# Shaping a minibinder against a WXG100 family protein

The target is a WXG100 family type VII secretion target from Brachybacterium endophyticum, possibly a single domain of the protein.

Target sequence: MDVEQVQQIAKQLSDAAEDITTIEKDLTSGLRDVDWEGPDADDFRGTWESDVVPALQQIMKAVEALGSSAAKNASEQAAVSSH

Starting binder sequence: SEEEKEKEIEMALKILLALLKMLLKALKEFKSILKEIKKSGHKDRKKAKKKLKKPQKKLFKIIKAAQAILKAAKKGGSPKKIMKIFKKFMKALA

Predicted starting complex, target first:
Amino acid sequence: MDVEQVQQIAKQLSDAAEDITTIEKDLTSGLRDVDWEGPDADDFRGTWESDVVPALQQIMKAVEALGSSAAKNASEQAAVSSH
Amino acid sequence: SEEEKEKEIEMALKILLALLKMLLKALKEFKSILKEIKKSGHKDRKKAKKKLKKPQKKLFKIIKAAQAILKAAKKGGSPKKIMKIFKKFMKALA
């Protein structure tokens, strides 16, 4: 196992999750503010807030948990291997 | 074996990272289109729907793929199963 590579990937996952969280909030606000009205716009905003936002939050939570667990396991393996 | 489990986790993390980067890119495209719609105002309401249709469809496909891979990883899915899900998703995007 390459402990440094696993830890780097876990950091990159956390960074990407943070960026996705930021842009999700920007898009949610932007969809509310955009001058786009009518049934199609209402349906899209509804789908965004009811389906997309919760799915992104669940994905980010699961990714951070998996990355954290993998990074912890890698650190424990390196400690055992060293001494 | 423990070495095989560690390689499986590393593979799953790499695939998830690729999916998150694709998700981020799709979200940035969405933001760019919203900027264009905001500039055009009411003139392009029908055009706004058309411009958002493809990015929306792509975004949902990426979200579904990420959810499927995370579900397989949680159940202790093999690297082959996770890679198969990813390849199926990449084919669907093409």
């Amino acid at each position: 196992m390459d402990v440094e590579q696993v830890q780097q990937i876990a950091k990159q996952l956390s960074d990407a999750a943070e960026d996705i969280t930021t842009i999700e909030k920007d898009l949610t606000s932007g969809l509310r503010d955009v001058d786009w009205e009518g049934p199609d716009a209402d349906d899209f905003r509804g789908t965004w807030e009811s389906d997309v936002v919760p799915a992104l939050q669940q994905i980010m939570k699961a990714v951070e948990a998996l990355g954290s667990s993998a990074a912890k396991n890698a650190s424990e393996q390196a400690a055992v291997s060293s001494h | 074996s423990e070495e095989e489990k560690e390689k499986e986790i590393e593979m799953a993390l790499k695939i998830l990272l690729a999916l998150l980067k694709m998700l981020l890119k799709a979200l940035k495209e969405f933001k760019s289109i919203l900027k264009e719609i905001k500039k055009s105002g009411h003139k392009d309401r029908k055009k706004a729907k058309k411009k958002l249709k493809k990015p929306q469809k792509k975004l949902f496909k990426i979200i579904k793929a990420a959810q499927a891979i995370l579900k397989a990883a949680k159940k202790g899915g093999s690297p082959k199963k996770i890679m198969k899900i990813f390849k199926k998703f990449m084919k669907a995007l093409a």

All structures and binding effects here are computed, and however reasonable they look, none has been measured.

## 1. Lys38 to Leu, Ile63 to Arg

Changing the binder's Lys38 to Leu and Ile63 to Arg is predicted to weaken binding greatly, so the starting design remains the parent. The mutant has no reliable bound structure. In the parent, Lys38 on helix 1 rests against target Val34, and Ile63 on helix 2 meets target Leu56 and Ile59. A charge among those nonpolar side chains is the likelier problem, though the changes are not tested separately.

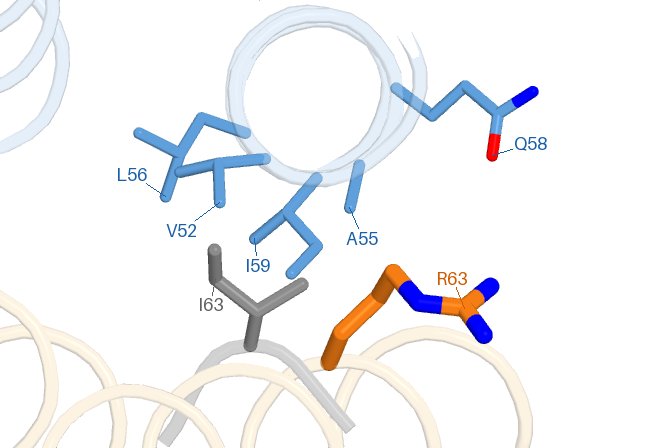
Ile63 to Arg near target Val52, Leu56 and Ile59, with the old side chain gray, the new one orange and target residues blue. Here and below, any dashes link polar atoms that lie close in one sampled model; some don't hold up in repeat predictions, and the text doesn't count them.

## 2. Leu17 to Met, Ile37 to Val

With Leu17 changed to Met and Ile37 to Val, the mutant comes out behind in the prediction and is dropped. Both helix 1 positions keep their target partners: Gln12 and Leu13 for Met17, and Val34 for Val37. Binder Leu27 and Lys31 lose target Ile23 while other contacts form, so a subtle shift in fit may be responsible.

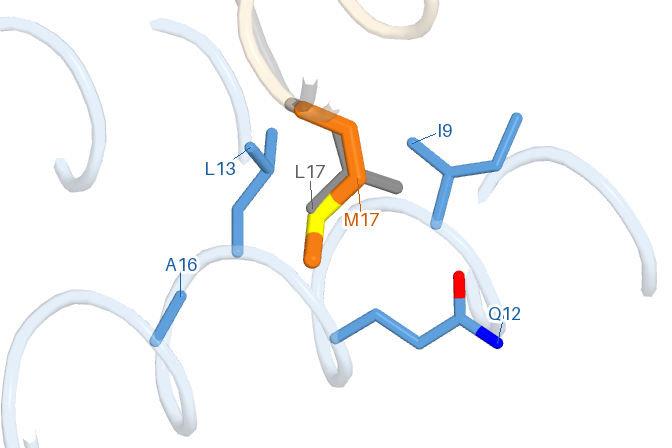
Leu17 to Met, beside target Ile9, Gln12, Leu13 and Ala16.

## 3. Lys21 to Arg

Changing Lys21 to Arg leaves computed binding about level, and the parent stays. Either side chain only grazes target Gln12 from helix 1, so exchanging one long, positive residue for another probably matters little. Binder Phe30 loses contact with target Trp48 at no evident cost.

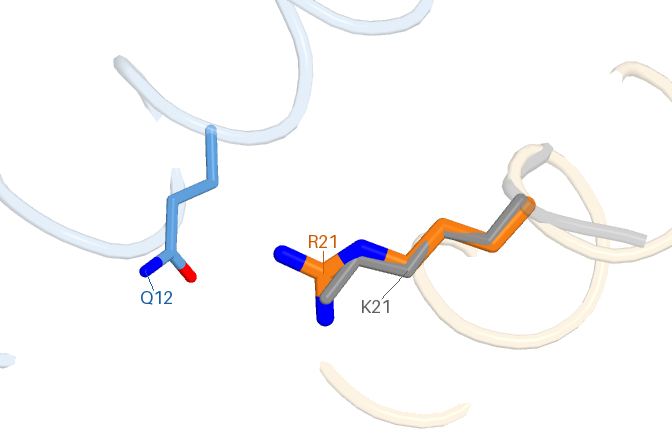
Lys21 to Arg, with target Gln12.

## 4. Leu13 to Ile, Lys31 to Phe

When Leu13 becomes Ile and Lys31 becomes Phe, computed binding goes down sharply. No dependable complex emerges, and neither change is kept. On the parent's helix 1, Leu13 nestles among target Ile9, Leu13 and Leu66, while Lys31 lies along target Ile23 and Leu27 and forms a salt bridge with Asp26. Ile branches closer to the backbone than Leu, and Phe cannot form a salt bridge, so either could contribute.

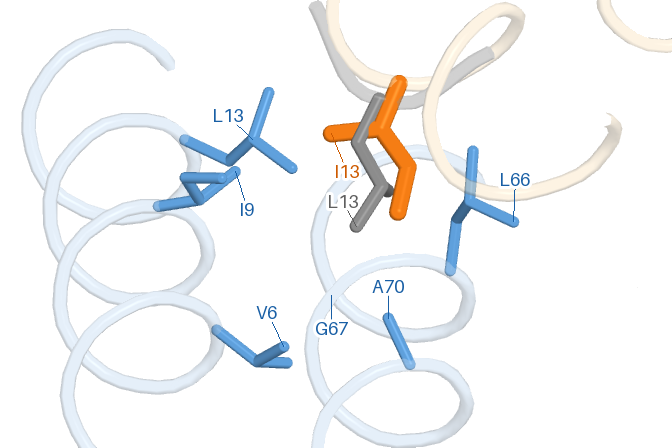
Leu13 to Ile, surrounded by target Ile9, Leu13, Leu66 and Ala70.

## 5. Leu23 to Arg

Changing Leu23 to Arg is predicted to diminish binding severely, and the mutant is discarded. Leu23 reaches from helix 1 to target Ile20 and Leu56, whereas with Arg the binder cannot be placed with any certainty. This hydrophobic surface probably cannot compensate a charged group for the water it must shed.

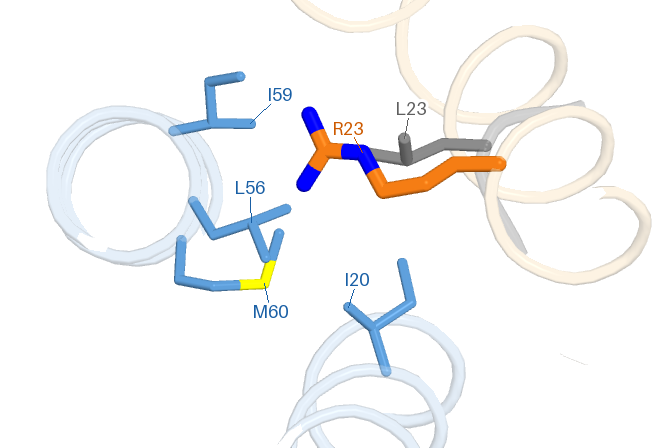
Leu23 to Arg, facing target Ile20, Leu56, Ile59 and Met60.

## 6. Lys14 to Arg

Lys14 to Arg makes no appreciable difference to predicted binding and is not adopted. Arg keeps this helix 1 position against target Ile9 and adds a hydrogen bond to target Gln5. An exposed hydrogen bond often gains little, because water already satisfies both partners.

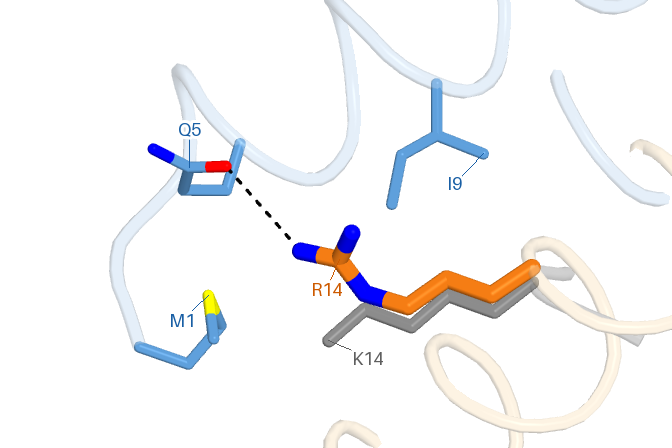
Lys14 to Arg, near target Met1, Gln5 and Ile9.

## 7. Leu34 to His, Leu52 to Lys

Changing Leu34 to His and Leu52 to Lys is predicted to weaken binding, so the parent stands. His34, on helix 1, keeps target Leu31 and adds Leu27 and Gly30. Lys52, on helix 2, still meets target Trp36. Both put polar groups against largely nonpolar surface, which may outweigh the wider contact. Binder Leu13 also loses target Ile9.

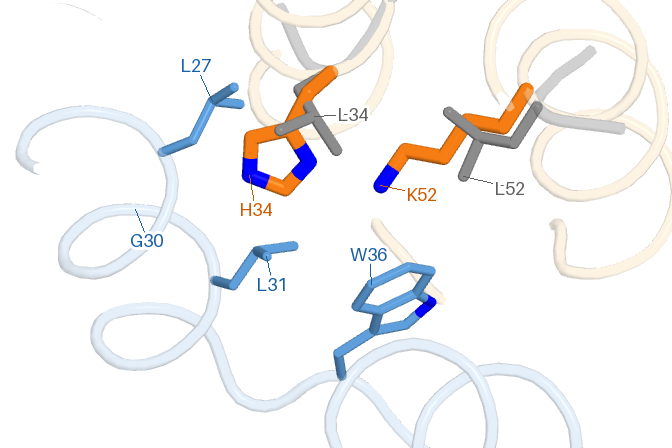
Leu34 to His and Leu52 to Lys, with target Leu27, Gly30, Leu31 and Trp36.

## 8. Glu10 to Trp, Lys53 to Phe

With Glu10 changed to Trp and Lys53 to Phe, the mutant comes out ahead in the prediction and becomes the parent. Glu10 on helix 1 meets only target Val6, but Trp also covers Gln5 and Ile9. Lys53 on helix 2 has no lasting partner, whereas Phe reaches target Phe44. Binder Leu16 and Leu17 also pick up target Val63 and Ile9, respectively. Covering more hydrophobic surface plausibly explains the gain, though each change's share is unknown.

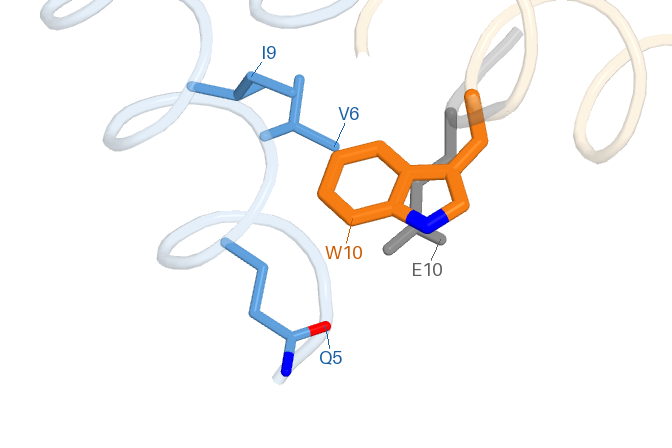
Glu10 to Trp, alongside target Gln5, Val6 and Ile9.

## 9. Phe30 to Leu

Changing Phe30 to Leu is predicted to boost binding, and this mutant takes over as parent. The helix 1 position keeps target Leu27 and trades Phe44 for Trp48, while binder Lys38 regains target Val34. Leu is still hydrophobic but smaller, and may settle more easily beside the target's aromatic rings.

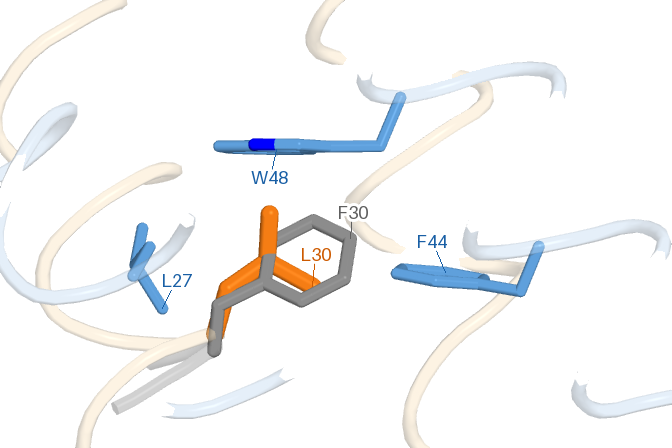
Phe30 to Leu, among target Leu27, Phe44 and Trp48.

## 10. Leu17 to Ile, Leu59 to Tyr

Computed binding goes down when Leu17 becomes Ile and Leu59 becomes Tyr, and both are left behind. Ile17 retains target Ile9, Gln12 and Leu13. Tyr59, on helix 2, keeps target Trp48 and adds Val52, but binder Phe60 and Ile63 lose target Asp51 and Ala55, respectively. The larger ring may nudge helix 2 out of place, although Ile17 could also be at fault.

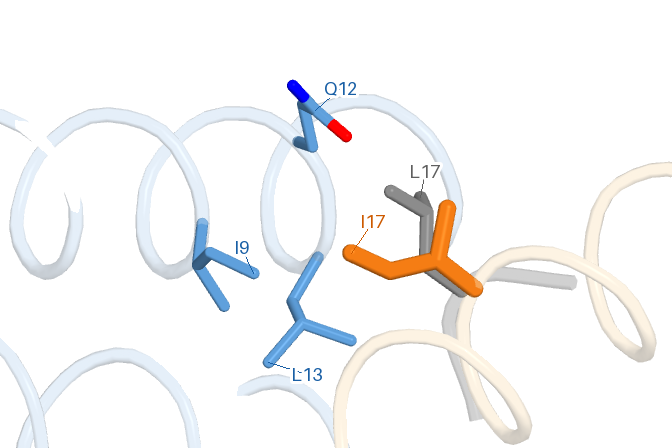
Leu17 to Ile, next to target Ile9, Gln12 and Leu13.

## 11. Ala66 to Pro

Changing Ala66 to Pro puts the mutant far behind in the prediction, and the parent keeps Ala. Both residues touch target Ile59, so the contacts do not explain the drop. Proline lacks the amide hydrogen needed for helical hydrogen bonding and probably strains helix 2.

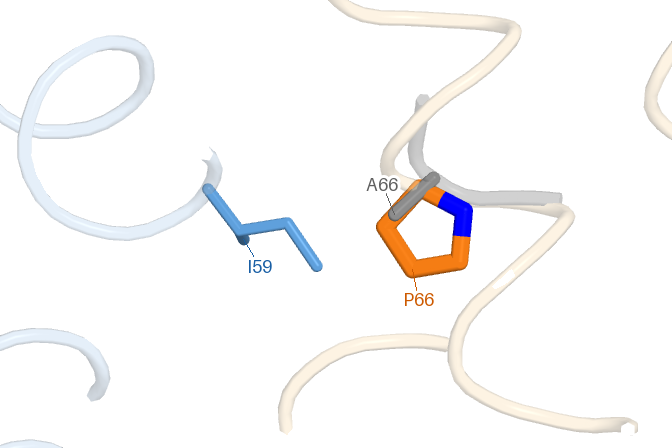
Ala66 to Pro, opposite target Ile59.

## 12. Met83 to Gln, Phe89 to His

Changing Met83 to Gln and Phe89 to His is predicted to strengthen binding, giving a new parent. Both sit on helix 3, and neither touches the target consistently before or after. The contacts offer no explanation, though these more polar residues might act through the binder's own fold.

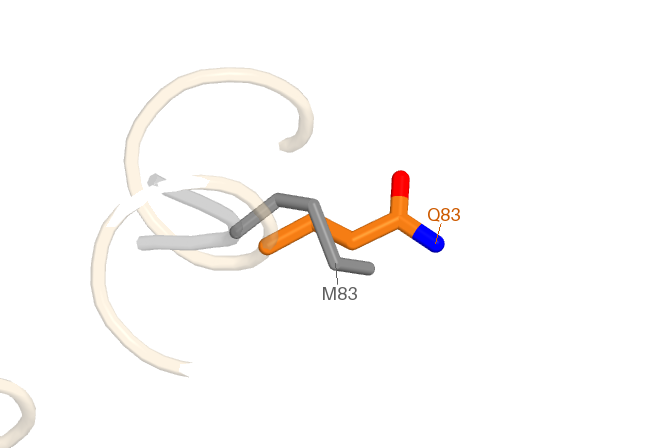
Met83 to Gln, with no target residue close enough to draw.

## 13. Leu13 to Ala, Lys14 to Arg, Leu30 to Arg, Gln67 to Tyr

This mutant changes Leu13 to Ala, Lys14 to Arg, Leu30 to Arg and Gln67 to Tyr. Computed binding goes down steeply, and all are dropped. Ala13 hardly reaches target Ile9, Leu13 and Leu66, and Arg30 brings a charge among target Leu27, Phe44 and Trp48. These are the likeliest causes, since Arg14, still against target Ile9, makes little difference alone in mutant 6. Tyr67 on helix 2 keeps target Ile59 and adds hydrogen bonds to target Gln58 and the Ala55 backbone, but these do not rescue the mutant.

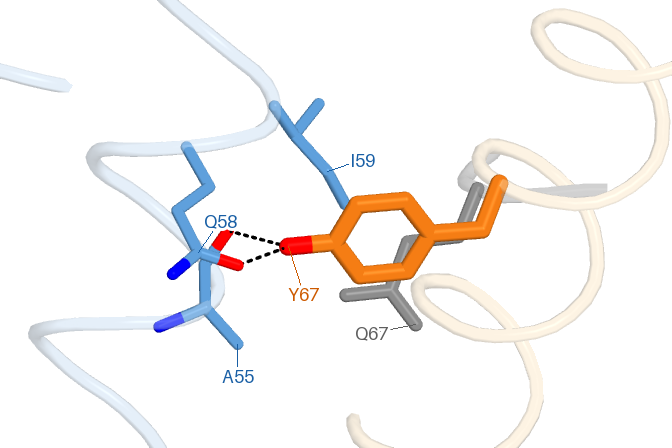
Gln67 to Tyr, with target Ala55, Gln58 and Ile59.

## 14. Trp10 to Ile

With Trp10 changed to Ile, predicted binding holds roughly steady, and the parent keeps Trp. Ile touches only target Val6, giving up Met1, Gln5 and Ile9. The broad ring therefore seems dispensable, suggesting that the gain in mutant 8 comes from Phe53, from replacing Glu with a hydrophobic residue, or from both.

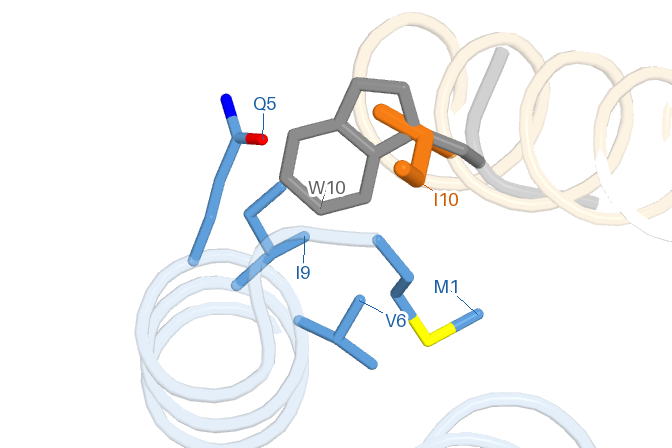
Trp10 to Ile, near target Met1, Gln5, Val6 and Ile9.

## 15. Leu13 to Phe

Leu13 to Phe is predicted to diminish binding greatly and is not kept. Phe retains target Ile9, Leu13 and Leu66 and adds Ala70, but binder Leu16 loses target Val63 and binder Leu20 loses target Met60. The ring may prop the helices apart. Mutants with Ile or Ala here also fare badly, albeit alongside other changes, which suggests a site suited to leucine's size and shape.

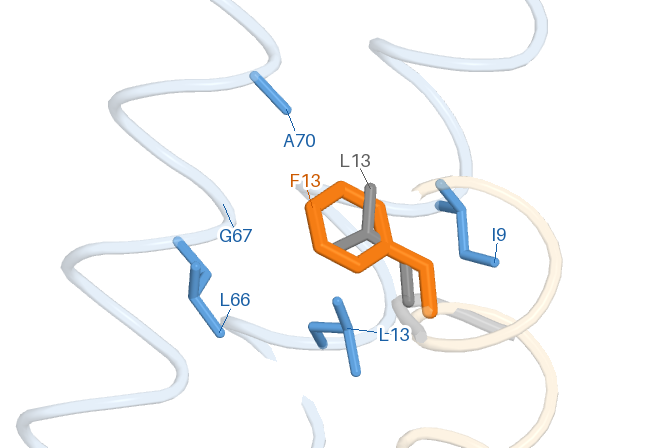
Leu13 to Phe, amid target Ile9, Leu13, Leu66 and Ala70.

## 16. Ile37 to Phe, Lys88 to His

Changing Ile37 to Phe and Lys88 to His leaves the mutant about even in the prediction, so the parent stays. Phe37 keeps target Val34 and adds Trp36, while position 88 on helix 3 stays clear of the target. This loop of the target appears to accommodate a larger hydrophobic neighbor without rewarding it.

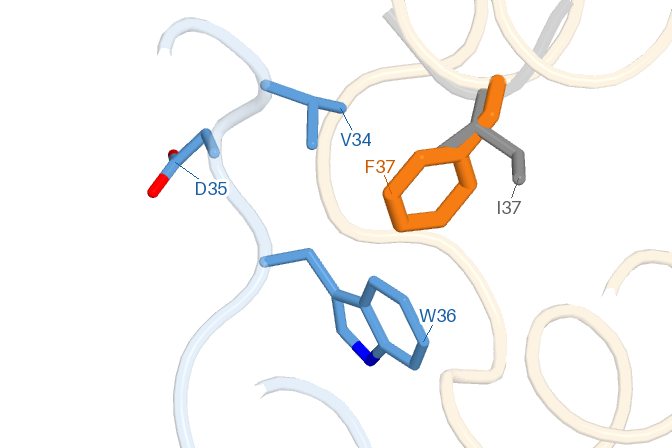
Ile37 to Phe, by target Val34, Asp35 and Trp36.

## 17. Leu17 to Val, Lys31 to Asn, Ile37 to Met, Leu52 to Phe

Here Leu17 becomes Val, Lys31 becomes Asn, Ile37 becomes Met and Leu52 becomes Phe. Computed binding is essentially unchanged, and none is carried forward. Val17 keeps target Ile9, Gln12 and Leu13, Phe52 keeps target Trp36 and Phe44, and Met37 adds target Trp36 to Val34. Asn31 lies against target Ile23 and Leu27 but gives up the salt bridge to Asp26. That bridge seems nonessential, unless the other changes mask its loss.

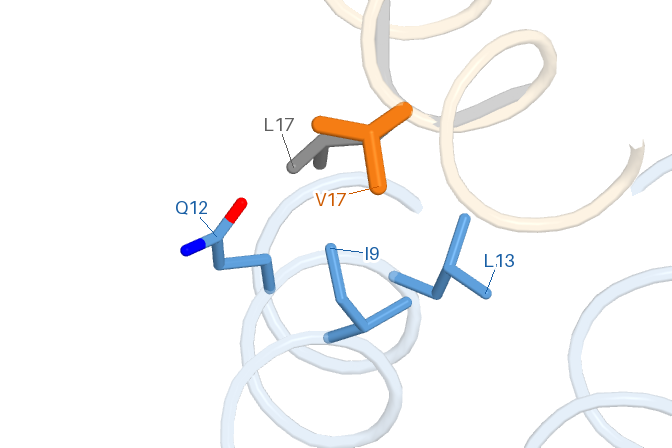
Leu17 to Val, against target Ile9, Gln12 and Leu13.

## 18. Lys5 to Arg, Lys7 to Arg, Leu23 to Met, Phe60 to Ile

Changing Lys5 and Lys7 to Arg, Leu23 to Met and Phe60 to Ile is predicted to boost binding, and all are kept. Positions 5 and 7 on helix 1 have no regular target partner. Met23 keeps target Ile20 and trades Leu56 for Ile59, staying nonpolar, unlike the Arg in mutant 5. Ile60 on helix 2 retains target Val52 but releases Thr47 and Asp51.

Nearby, binder Phe53 gains target Trp36 and Asp40, binder Gln56 forms a hydrogen bond to the backbone of target Phe44, and binder Lys49 loses its salt bridge to target Asp40. Helix 2 may be settling into a better fit, but no single change can be credited.

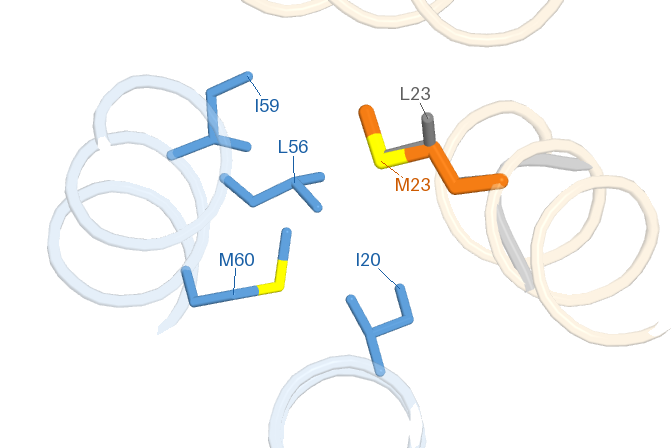
Leu23 to Met, facing target Ile20, Leu56, Ile59 and Met60.

## The resulting design

Mutant 18 is the best design overall, coming out far ahead of the start in the prediction, with a confidently modelled interface. It carries Arg5, Arg7, Trp10, Met23, Leu30, Phe53, Ile60, Gln83 and His89.

Final binder sequence: SEEEREREIWMALKILLALLKMMLKALKELKSILKEIKKSGHKDRKKAKKKLFKPQKKLIKIIKAAQAILKAAKKGGSPKKIQKIFKKHMKALA

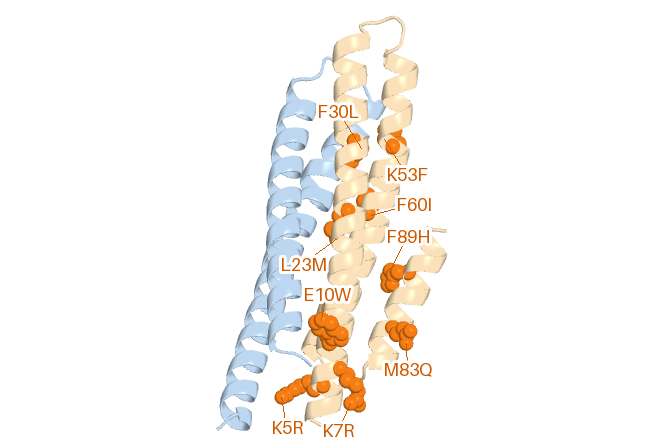
The whole final complex, with the target pale blue, the binder pale orange and side chains that differ from the start as orange spheres.

## What this target wants from a binder

The predictions favor a well-fitted hydrophobic face across binder helices 1 and 2. The clearest preferences are Leu at position 13, against target Ile9, Leu13 and Leu66; a nonpolar Met or Leu at 23, against target Ile20; and Leu over Phe at 30, beside target Leu27 and Trp48. Binder Leu20 and Leu27 continue this face along target Ile20, while Ile63 and Leu70 cover target Ile59. These residues are retained throughout, though none is tested alone.

Evidence from combined changes favors Phe at binder position 53 and nonpolar residues at 34 and 52, around target Leu31, Trp36 and Phe44. Positions 10 and 37 appear to accept hydrophobic residues of different sizes, and 14 and 21 take Lys or Arg about equally well.

The predictions argue against charge in the hydrophobic face, most clearly at binder position 23 and possibly at 30 and 63. They also disfavor an aromatic ring at 13 and proline at 66 in helix 2. Extra contacts and hydrogen bonds do not reliably raise computed binding, so the predictions favor side chains that match the space available and leave their neighbors in place.